Fitting a nanobody to a helical Streptomyces protein

A protein surface that mixes greasy and polar side chains poses an awkward problem. A binder gains from covering the greasy ones, but in doing so it strips water from their polar neighbours, which then need new partners. The target here, a DUF4404 family protein from an unclassified Streptomyces, offers such a surface, mostly on helices.

The target sequence is: MPTHELRTSLTTLREQAADPSLSPGERAHLADLVTRLEAAAAREDHSAEDHSAEGGLLEGLNQSLARFEINHPRIGATLNSIAHSLTSMGV

The binder is a 126-residue nanobody, which starts as: QVQLVESGGGLVQAGGSLRLSCAASGNISNIETVGWYRQTPGSQRELVATIDGKNGNFAGNTNYVDSVKGRFTISGDNAKNTVYLQMSSLKPEDTAVYYCNLKQKVSRKGIPLRYWGQGTQVTVSS

A model of the two together, with the target as the first chain:
């Protein structure tokens, strides 16, 4: 189920956000993103069907992907899984 | 929805040449960027070269990391849905696993989706 996959990926991302190799700015950024994504996932509409209402959230996810896919491939892979889950849900 | 398969890696003497291929299949419309990256054990993955999408093709601007300029060329073959990395004047420091990455923008407002290949080993002996 897409919402189960999304929540599993968010749990993984939260654990990864505690990685001591991350800068304090990187940790804060990922923690904020996880919190916002968890809040969005807890809503029954999942914002997946309202592509205009979560522009800042989606922009943040895209920026995190661009930043982390190179320097932290495991974090990048988790972020990419989140992006694929959101896309399959219509976001 | 997109699958990438790299090929063309192998063992080559310093000064030699190899051409890597990245064959894309599936729904490959609306390409934003295709790139080659490389990684050695214990190091971060490093960008090598990119080619931008243009009108759904591998035909836009190219960019290279300084260490490969003049030696490597990225290009595309739209008929084969394949992006190439022609590597010349190879050095032992070019030894790495090379990965293909494709970024696809499915809609104007959506998050670009990233796809990675499995990697192909390039080994340059002195």

Residues are numbered sequentially along each chain, without an antibody numbering scheme, and CDR1, CDR2 and CDR3 are the binder's variable loops. All structures and changes in binding come from computation, not measurement. Each design builds on the best design so far, beginning with one that cannot be placed confidently on the target.

Do K to N at position 103 and L to Y at position 113 favour complex formation? They are predicted to disfavour it. These CDR3 mutations remove a positive charge and add an aromatic ring, but neither version has a reliable pose, so there are no contacts to explain the result. The starting design stays.

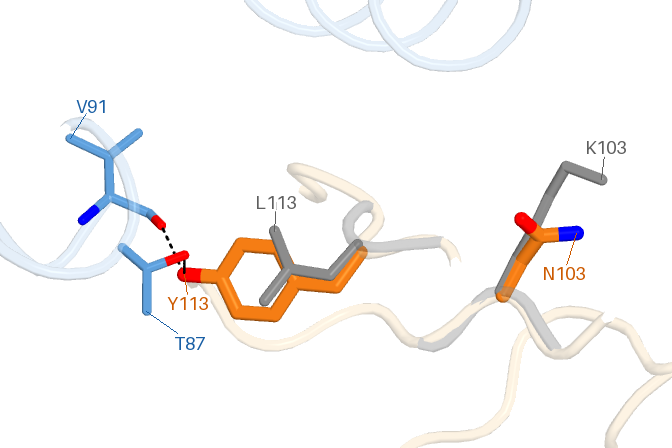
L to Y at position 113 and K to N at position 103 near target T87 and V91, with the old binder laid onto the new pose, old side chains gray, new ones orange and target residues blue. Here and below, any dashes link polar atoms that lie close in one sampled model; the text goes by what most predictions agree on, which may be fewer bonds.

What is the effect of N to G at position 57, I to L at position 111 and P to R at position 112? Predicted binding improves greatly, and all three are carried forward. A defined pose appears, with CDR3's L111 resting against target L61, N62 and A83, and the backbone of R112 hydrogen bonding to target N62. G57, in CDR2, makes no lasting contact. Replacing proline frees a backbone NH and leucine suits a greasy patch, so either may help, though neither is tested alone.

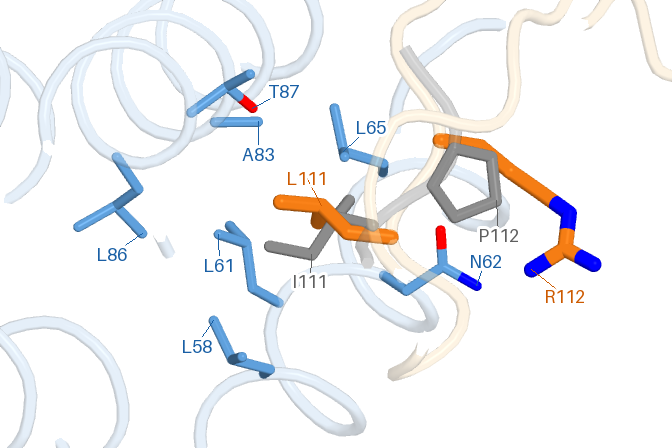
I to L at position 111 and P to R at position 112, with target L61, N62 and A83.

Is it true that S to Y at position 29, K to R at position 109 and R to I at position 112 weaken binding? No, predicted binding barely shifts, and the mutations are not kept. Position 29, in CDR1, has no steady contact either way. In CDR3, R109 lies against target L58 as lysine did, adding a hydrogen bond to target H51 and a salt bridge to E54. I112 keeps the backbone bond to target N62, while L111 loses its contact there. Extra polar contacts need not bring a net gain.

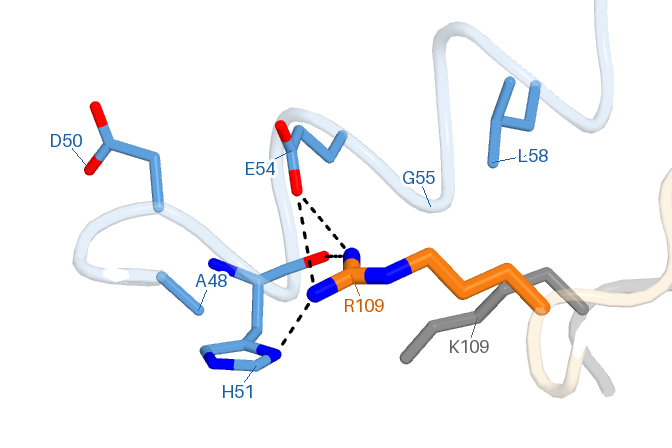
K to R at position 109, with target H51, E54 and L58.

After G to A at position 110 and Y to R at position 115, how well does the nanobody bind? Far less well, by prediction, and its pose becomes uncertain. G110 had made a backbone hydrogen bond to target N62, while Y115 only grazed target N80 and H84. Glycine may permit a turn that alanine resists, but the new charge could also be responsible.

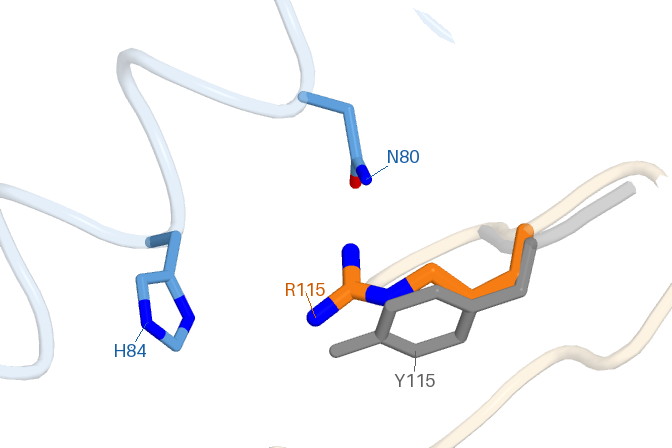
Y to R at position 115, with target N80 and H84.

Is the variant with L to W at position 111 and Y to M at position 115 predicted to bind more strongly? No, it appears much weaker, with no dependable pose. Tryptophan may be too large for leucine's place among target L61, N62 and A83. The simultaneous loss of the ring at 115, beside target H84, leaves that unproven.

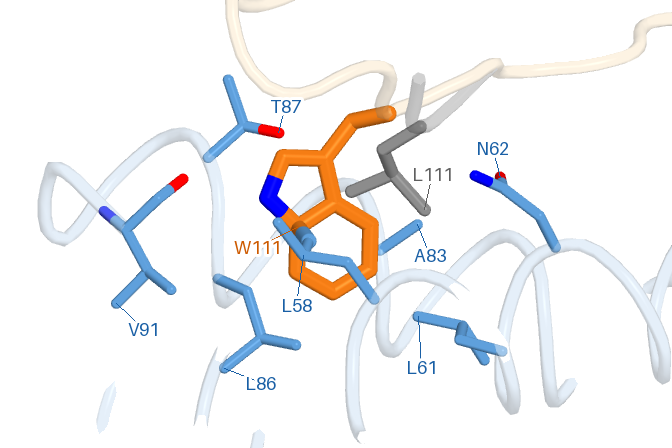
L to W at position 111, with target L61, N62, A83 and L86.

Are S to Y at position 107, R to N at position 114 and Y to E at position 115 beneficial, detrimental or neutral? Together they are predicted to be strongly detrimental, and the binder can no longer be placed. R114 had lain along target L65, A66 and E69, with a salt bridge to E69 and a backbone bond to N80. S107 and Y115 had only brushed the target. Removing a positive charge and adding a negative one near that glutamate plausibly hurts.

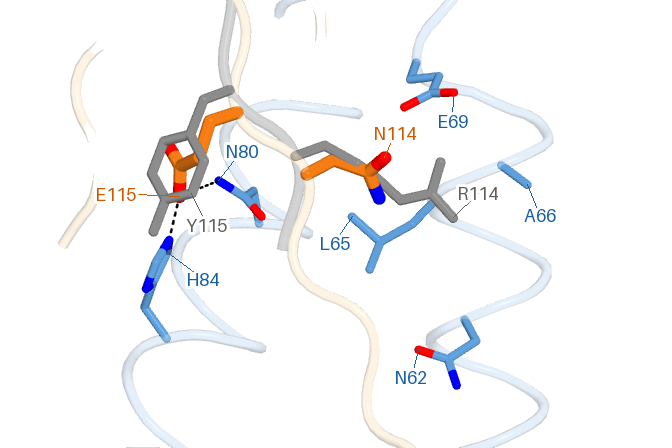
R to N at position 114 and Y to E at position 115, with target L65, E69, N80 and H84.

Does K to H at position 103 favour or disfavour the complex? The prediction favours it, and this becomes the best design so far. Lysine's salt bridge to target E69 gives way to a hydrogen bond from histidine. The gain belongs to this lone mutation, though the contacts do not show why. Perhaps a less flexible, mostly neutral side chain costs less to hold at the interface.

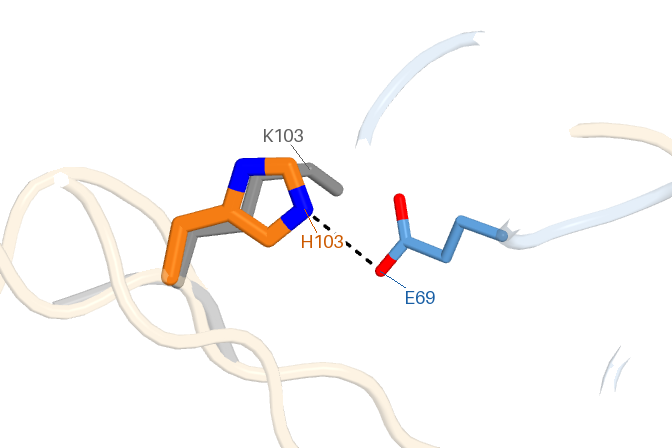
K to H at position 103, with target E69.

How do H to K at position 103, L to I at position 111 and R to F at position 114 affect binding? It is expected to suffer badly, and no trustworthy pose remains. The first mutation undoes the previous gain. The second moves a side-chain branch closer to the backbone, where leucine had fitted against target L61 and A83, and the third removes the charge paired with target E69. Their shares cannot be separated.

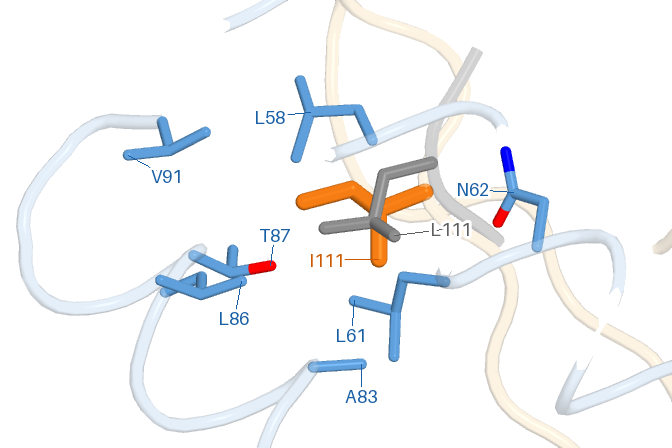
L to I at position 111, with target L61, A83 and L86.

Is it true that R to S at position 114 and Y to W at position 115 make a weaker binder? No, the modelled binder is far stronger, and both mutations are kept. S114 retains the contact with target L65 and the backbone bond to N80, and replaces the salt bridge to E69 with a hydrogen bond. W115 settles against target H84, which tyrosine had hardly reached. Elsewhere, binder S107 gains a hydrogen bond to the backbone of target V91, and binder N101 loses one to target E69. A small residue beside a broader ring may seat the loop better.

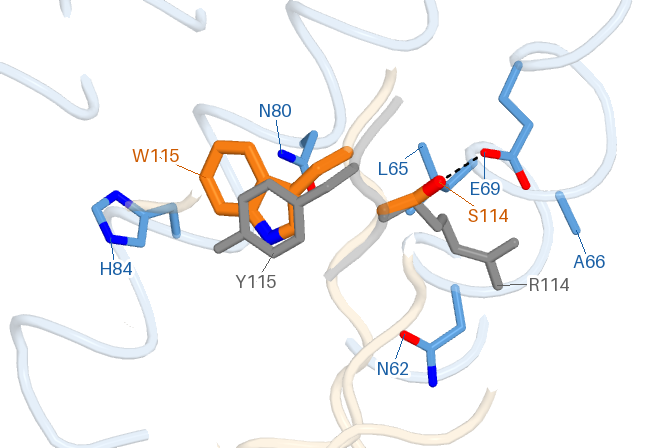
R to S at position 114 and Y to W at position 115, with target L65, E69, N80 and H84.

How well does the nanobody bind after S to F at position 114? Probably much less well, according to the prediction. The ring lies against target L65, E69, G76 and N80, the backbone bond survives, and binder N101 and H103 gain contacts with target E69. Serine's hydrogen bond is gone, however, and covering a carboxylate with a nonpolar ring may be costly.

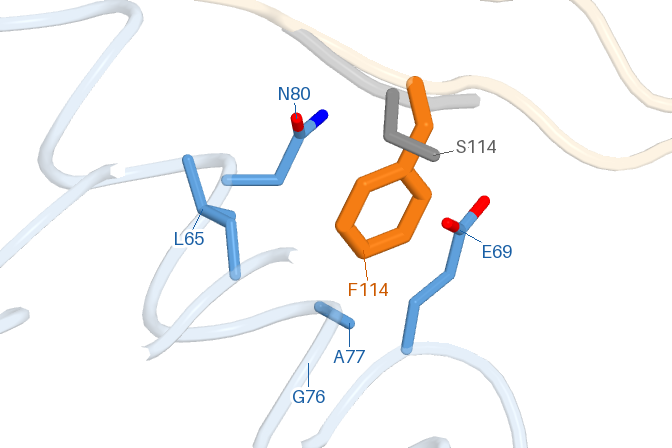
S to F at position 114, with target L65, E69, G76 and N80.

Is S to Y at position 114 predicted to strengthen binding? No, it appears to weaken it greatly. Tyrosine contacts target L65 and E69 and keeps the backbone bond to N80, but its hydroxyl does not replace serine's bond to E69. Although N101 bonds to that glutamate again, S107 loses target V91 and L111 loses target L86, suggesting that bulk here disturbs the rest of the loop.

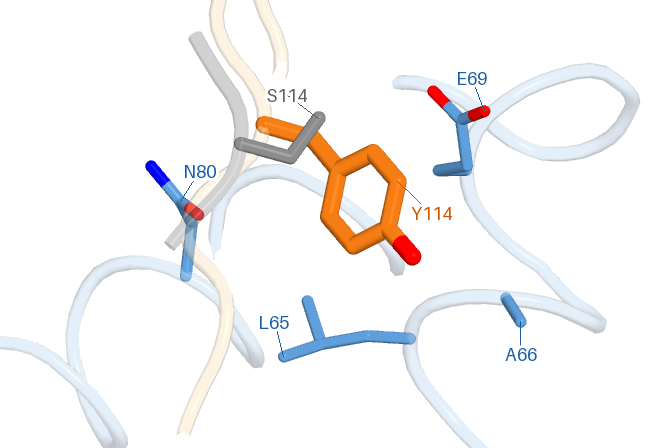
S to Y at position 114, with target L65, A66, E69 and N80.

Beneficial, detrimental or neutral: which describes S to G at position 107, R to V at position 112 and S to T at position 114? Highly detrimental, as computed, with the pose now unresolved. Glycine lacks the hydroxyl that reached target V91. Valine and threonine branch next to the backbone, which might upset its bonds to target N62 and N80, even though threonine keeps a hydroxyl.

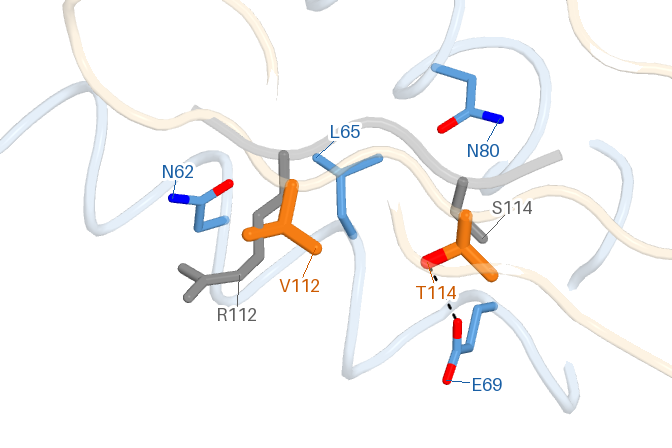
S to T at position 114 and R to V at position 112, with target N62, L65, E69 and N80.

Is complex formation favoured by V to Y at position 106 and K to L at position 109? It is predicted to be heavily disfavoured, and no clear pose emerges. V106 had rested on target T87, and K109 on target L58. Leucine looks a reasonable partner for another leucine, but it may fit less well than flexible lysine, or tyrosine may overfill valine's place.

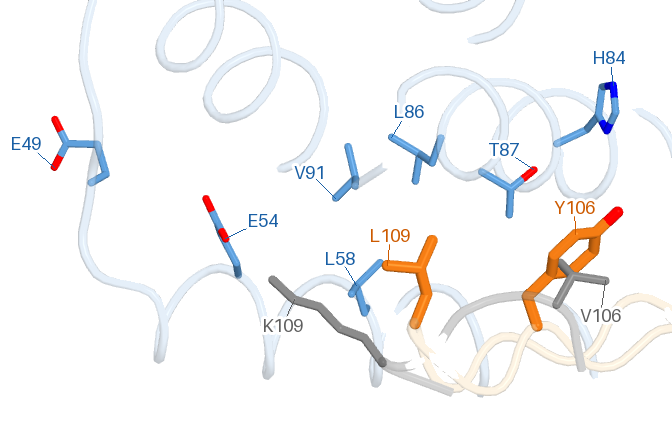
K to L at position 109 and V to Y at position 106, with target E54, L58 and T87.

What do S to Y at position 114 and W to Y at position 115 do to binding? Modelled binding suffers greatly. Y114 spreads over target L65, A66 and E69 without serine's side-chain bond, while Y115 gives up target H84 and merely skims N80. Binder R45 gains a contact with target P73, and N101 and W116 gain bonds to target E69, but CDR3 loses its hold on target L86, T87 and V91. The gains apparently cannot repay those losses.

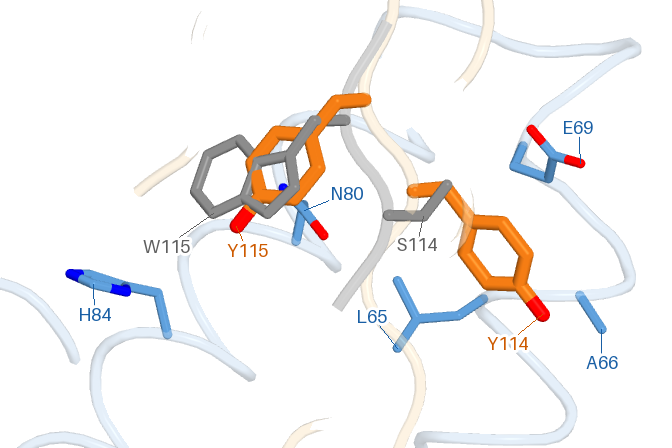
S to Y at position 114 and W to Y at position 115, with target L65, E69, N80 and H84.

Is it true that S to N at position 114 weakens the binder? Yes, predicted binding falls sharply, and the pose is no longer reliable. Asparagine is polar and only modestly larger than serine, so polarity alone seems insufficient. The space by target L65 and E69 may call for serine's particular reach and geometry.

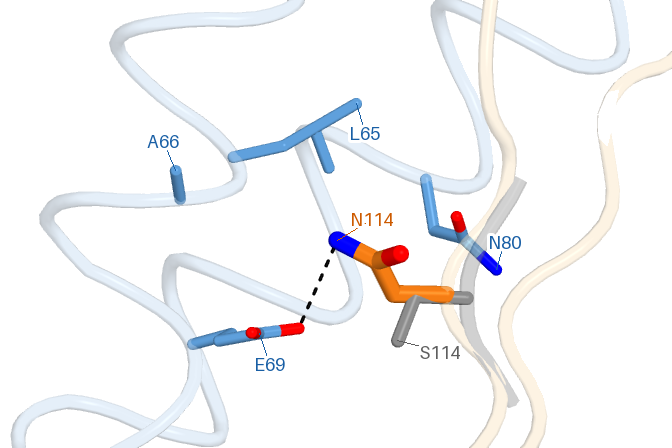
S to N at position 114, with target L65, A66, E69 and N80.

After L to F at position 113, how well does the design bind? It is expected to bind far less well. Phenylalanine keeps leucine's contacts with target A83 and H84 and extends to T87. Meanwhile binder Q1 and W115 lose their packing against target H84, and V106 loses target T87. The larger ring seems to displace its own neighbours.

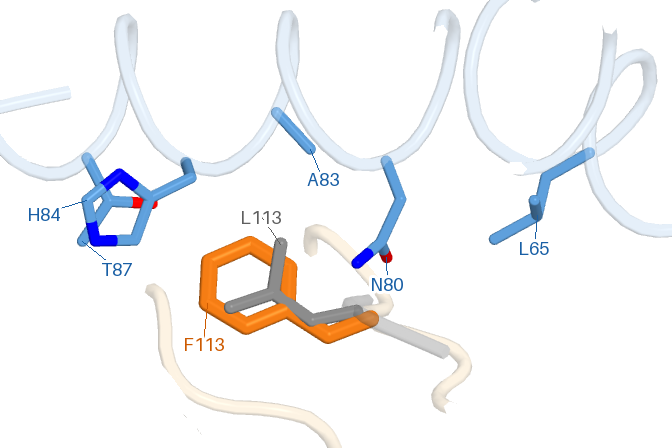
L to F at position 113, with target A83, H84 and T87.

Is a variant with N to D at position 101, R to Q at position 108 and R to L at position 112 predicted to bind more strongly? No, it appears far weaker and lacks a settled pose. N101 and R108 had made glancing contacts with target E69 and G90, respectively, while R112 had held target N62. Each mutation makes the binder more negative, which may suit this acidic target poorly.

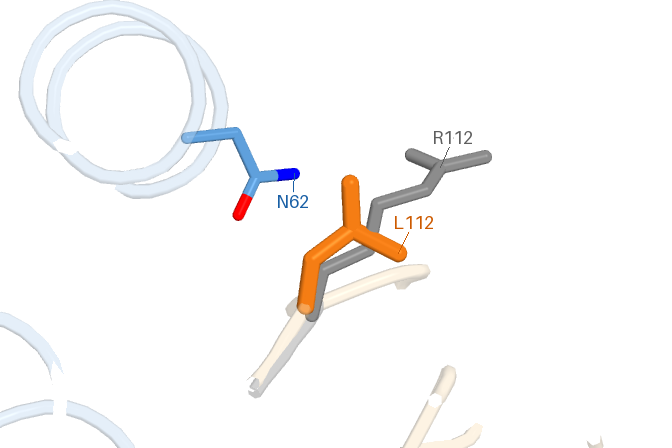
R to L at position 112, with target N62.

Should S to I at position 107, L to F at position 113 and S to V at position 114 be called beneficial, detrimental or neutral? The prediction is severely detrimental, with no convincing placement. The hydroxyls that bonded to target V91 and E69 are both removed, and the phenylalanine is already unfavourable by itself. Added grease seems a poor substitute for those polar contacts.

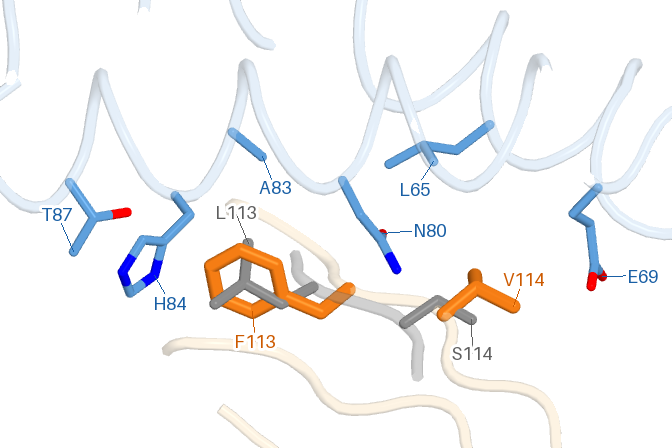
L to F at position 113 and S to V at position 114, with target L65, E69, A83 and H84.

Do D to S at position 52 and S to R at position 114 favour the complex? They are predicted to disfavour it, though less severely than the other replacements of S114. Position 52, in CDR2, has no steady contact before or after. R114 regains its contact with target A66 and salt bridge to E69, and N101 bonds to that glutamate again, but L111 loses target L86. Arginine's charge and flexibility may partly offset its size.

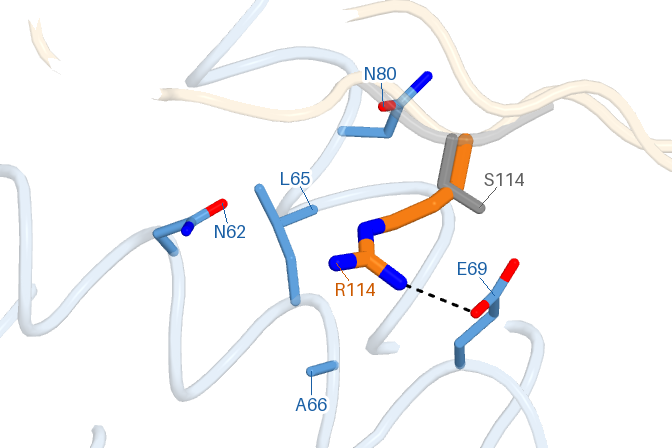
S to R at position 114, with target L65, A66, E69 and N80.

The best design overall therefore carries N to G at position 57, K to H at position 103, I to L at position 111, P to R at position 112, R to S at position 114 and Y to W at position 115. Its interface is confidently modelled, and it is predicted to bind far better than the start.

Its sequence is: QVQLVESGGGLVQAGGSLRLSCAASGNISNIETVGWYRQTPGSQRELVATIDGKNGGFAGNTNYVDSVKGRFTISGDNAKNTVYLQMSSLKPEDTAVYYCNLHQKVSRKGLRLSWWGQGTQVTVSS

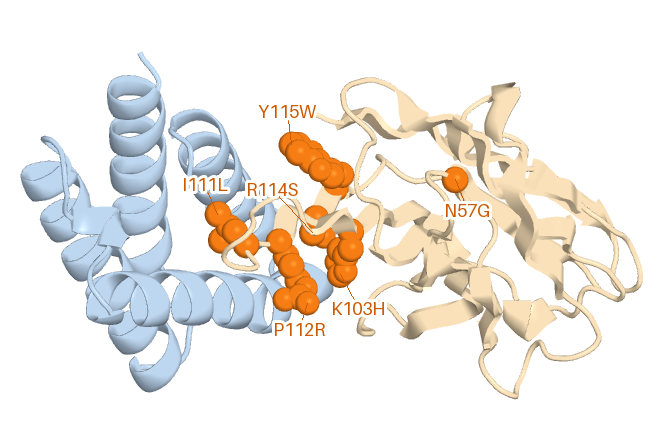
The whole final complex, with the target pale blue, the binder pale orange and side chains that differ from the start as orange spheres.

The predictions favour a binder whose CDR3 lies along the target's helices, with backbone hydrogen bonds from G110 and R112 to target N62 and from S114 to target N80. They favour leucine at 111, against target L61, A83 and L86, and at 113, against target A83 and H84, along with a broad tryptophan ring at 115 on that histidine. Binder V106, S107 and K109 extend the grip to target T87, V91 and L58, though none is tested alone. Framework residues Q1, Y37, Q44 and W116 add contacts at target H84 and from E69 to N71.

Around target E69, the predictions prefer hydrogen bonds from histidine at 103 and serine at 114 to salt bridges from longer side chains. The clearest things to avoid are phenylalanine at 113 and phenylalanine, tyrosine or asparagine at 114. Combined mutations also caution against enlarging 110 or 111, keeping proline at 112, or making the loop more negative. Above all, the predictions favour side chains that fit without costing their neighbours contact with the target.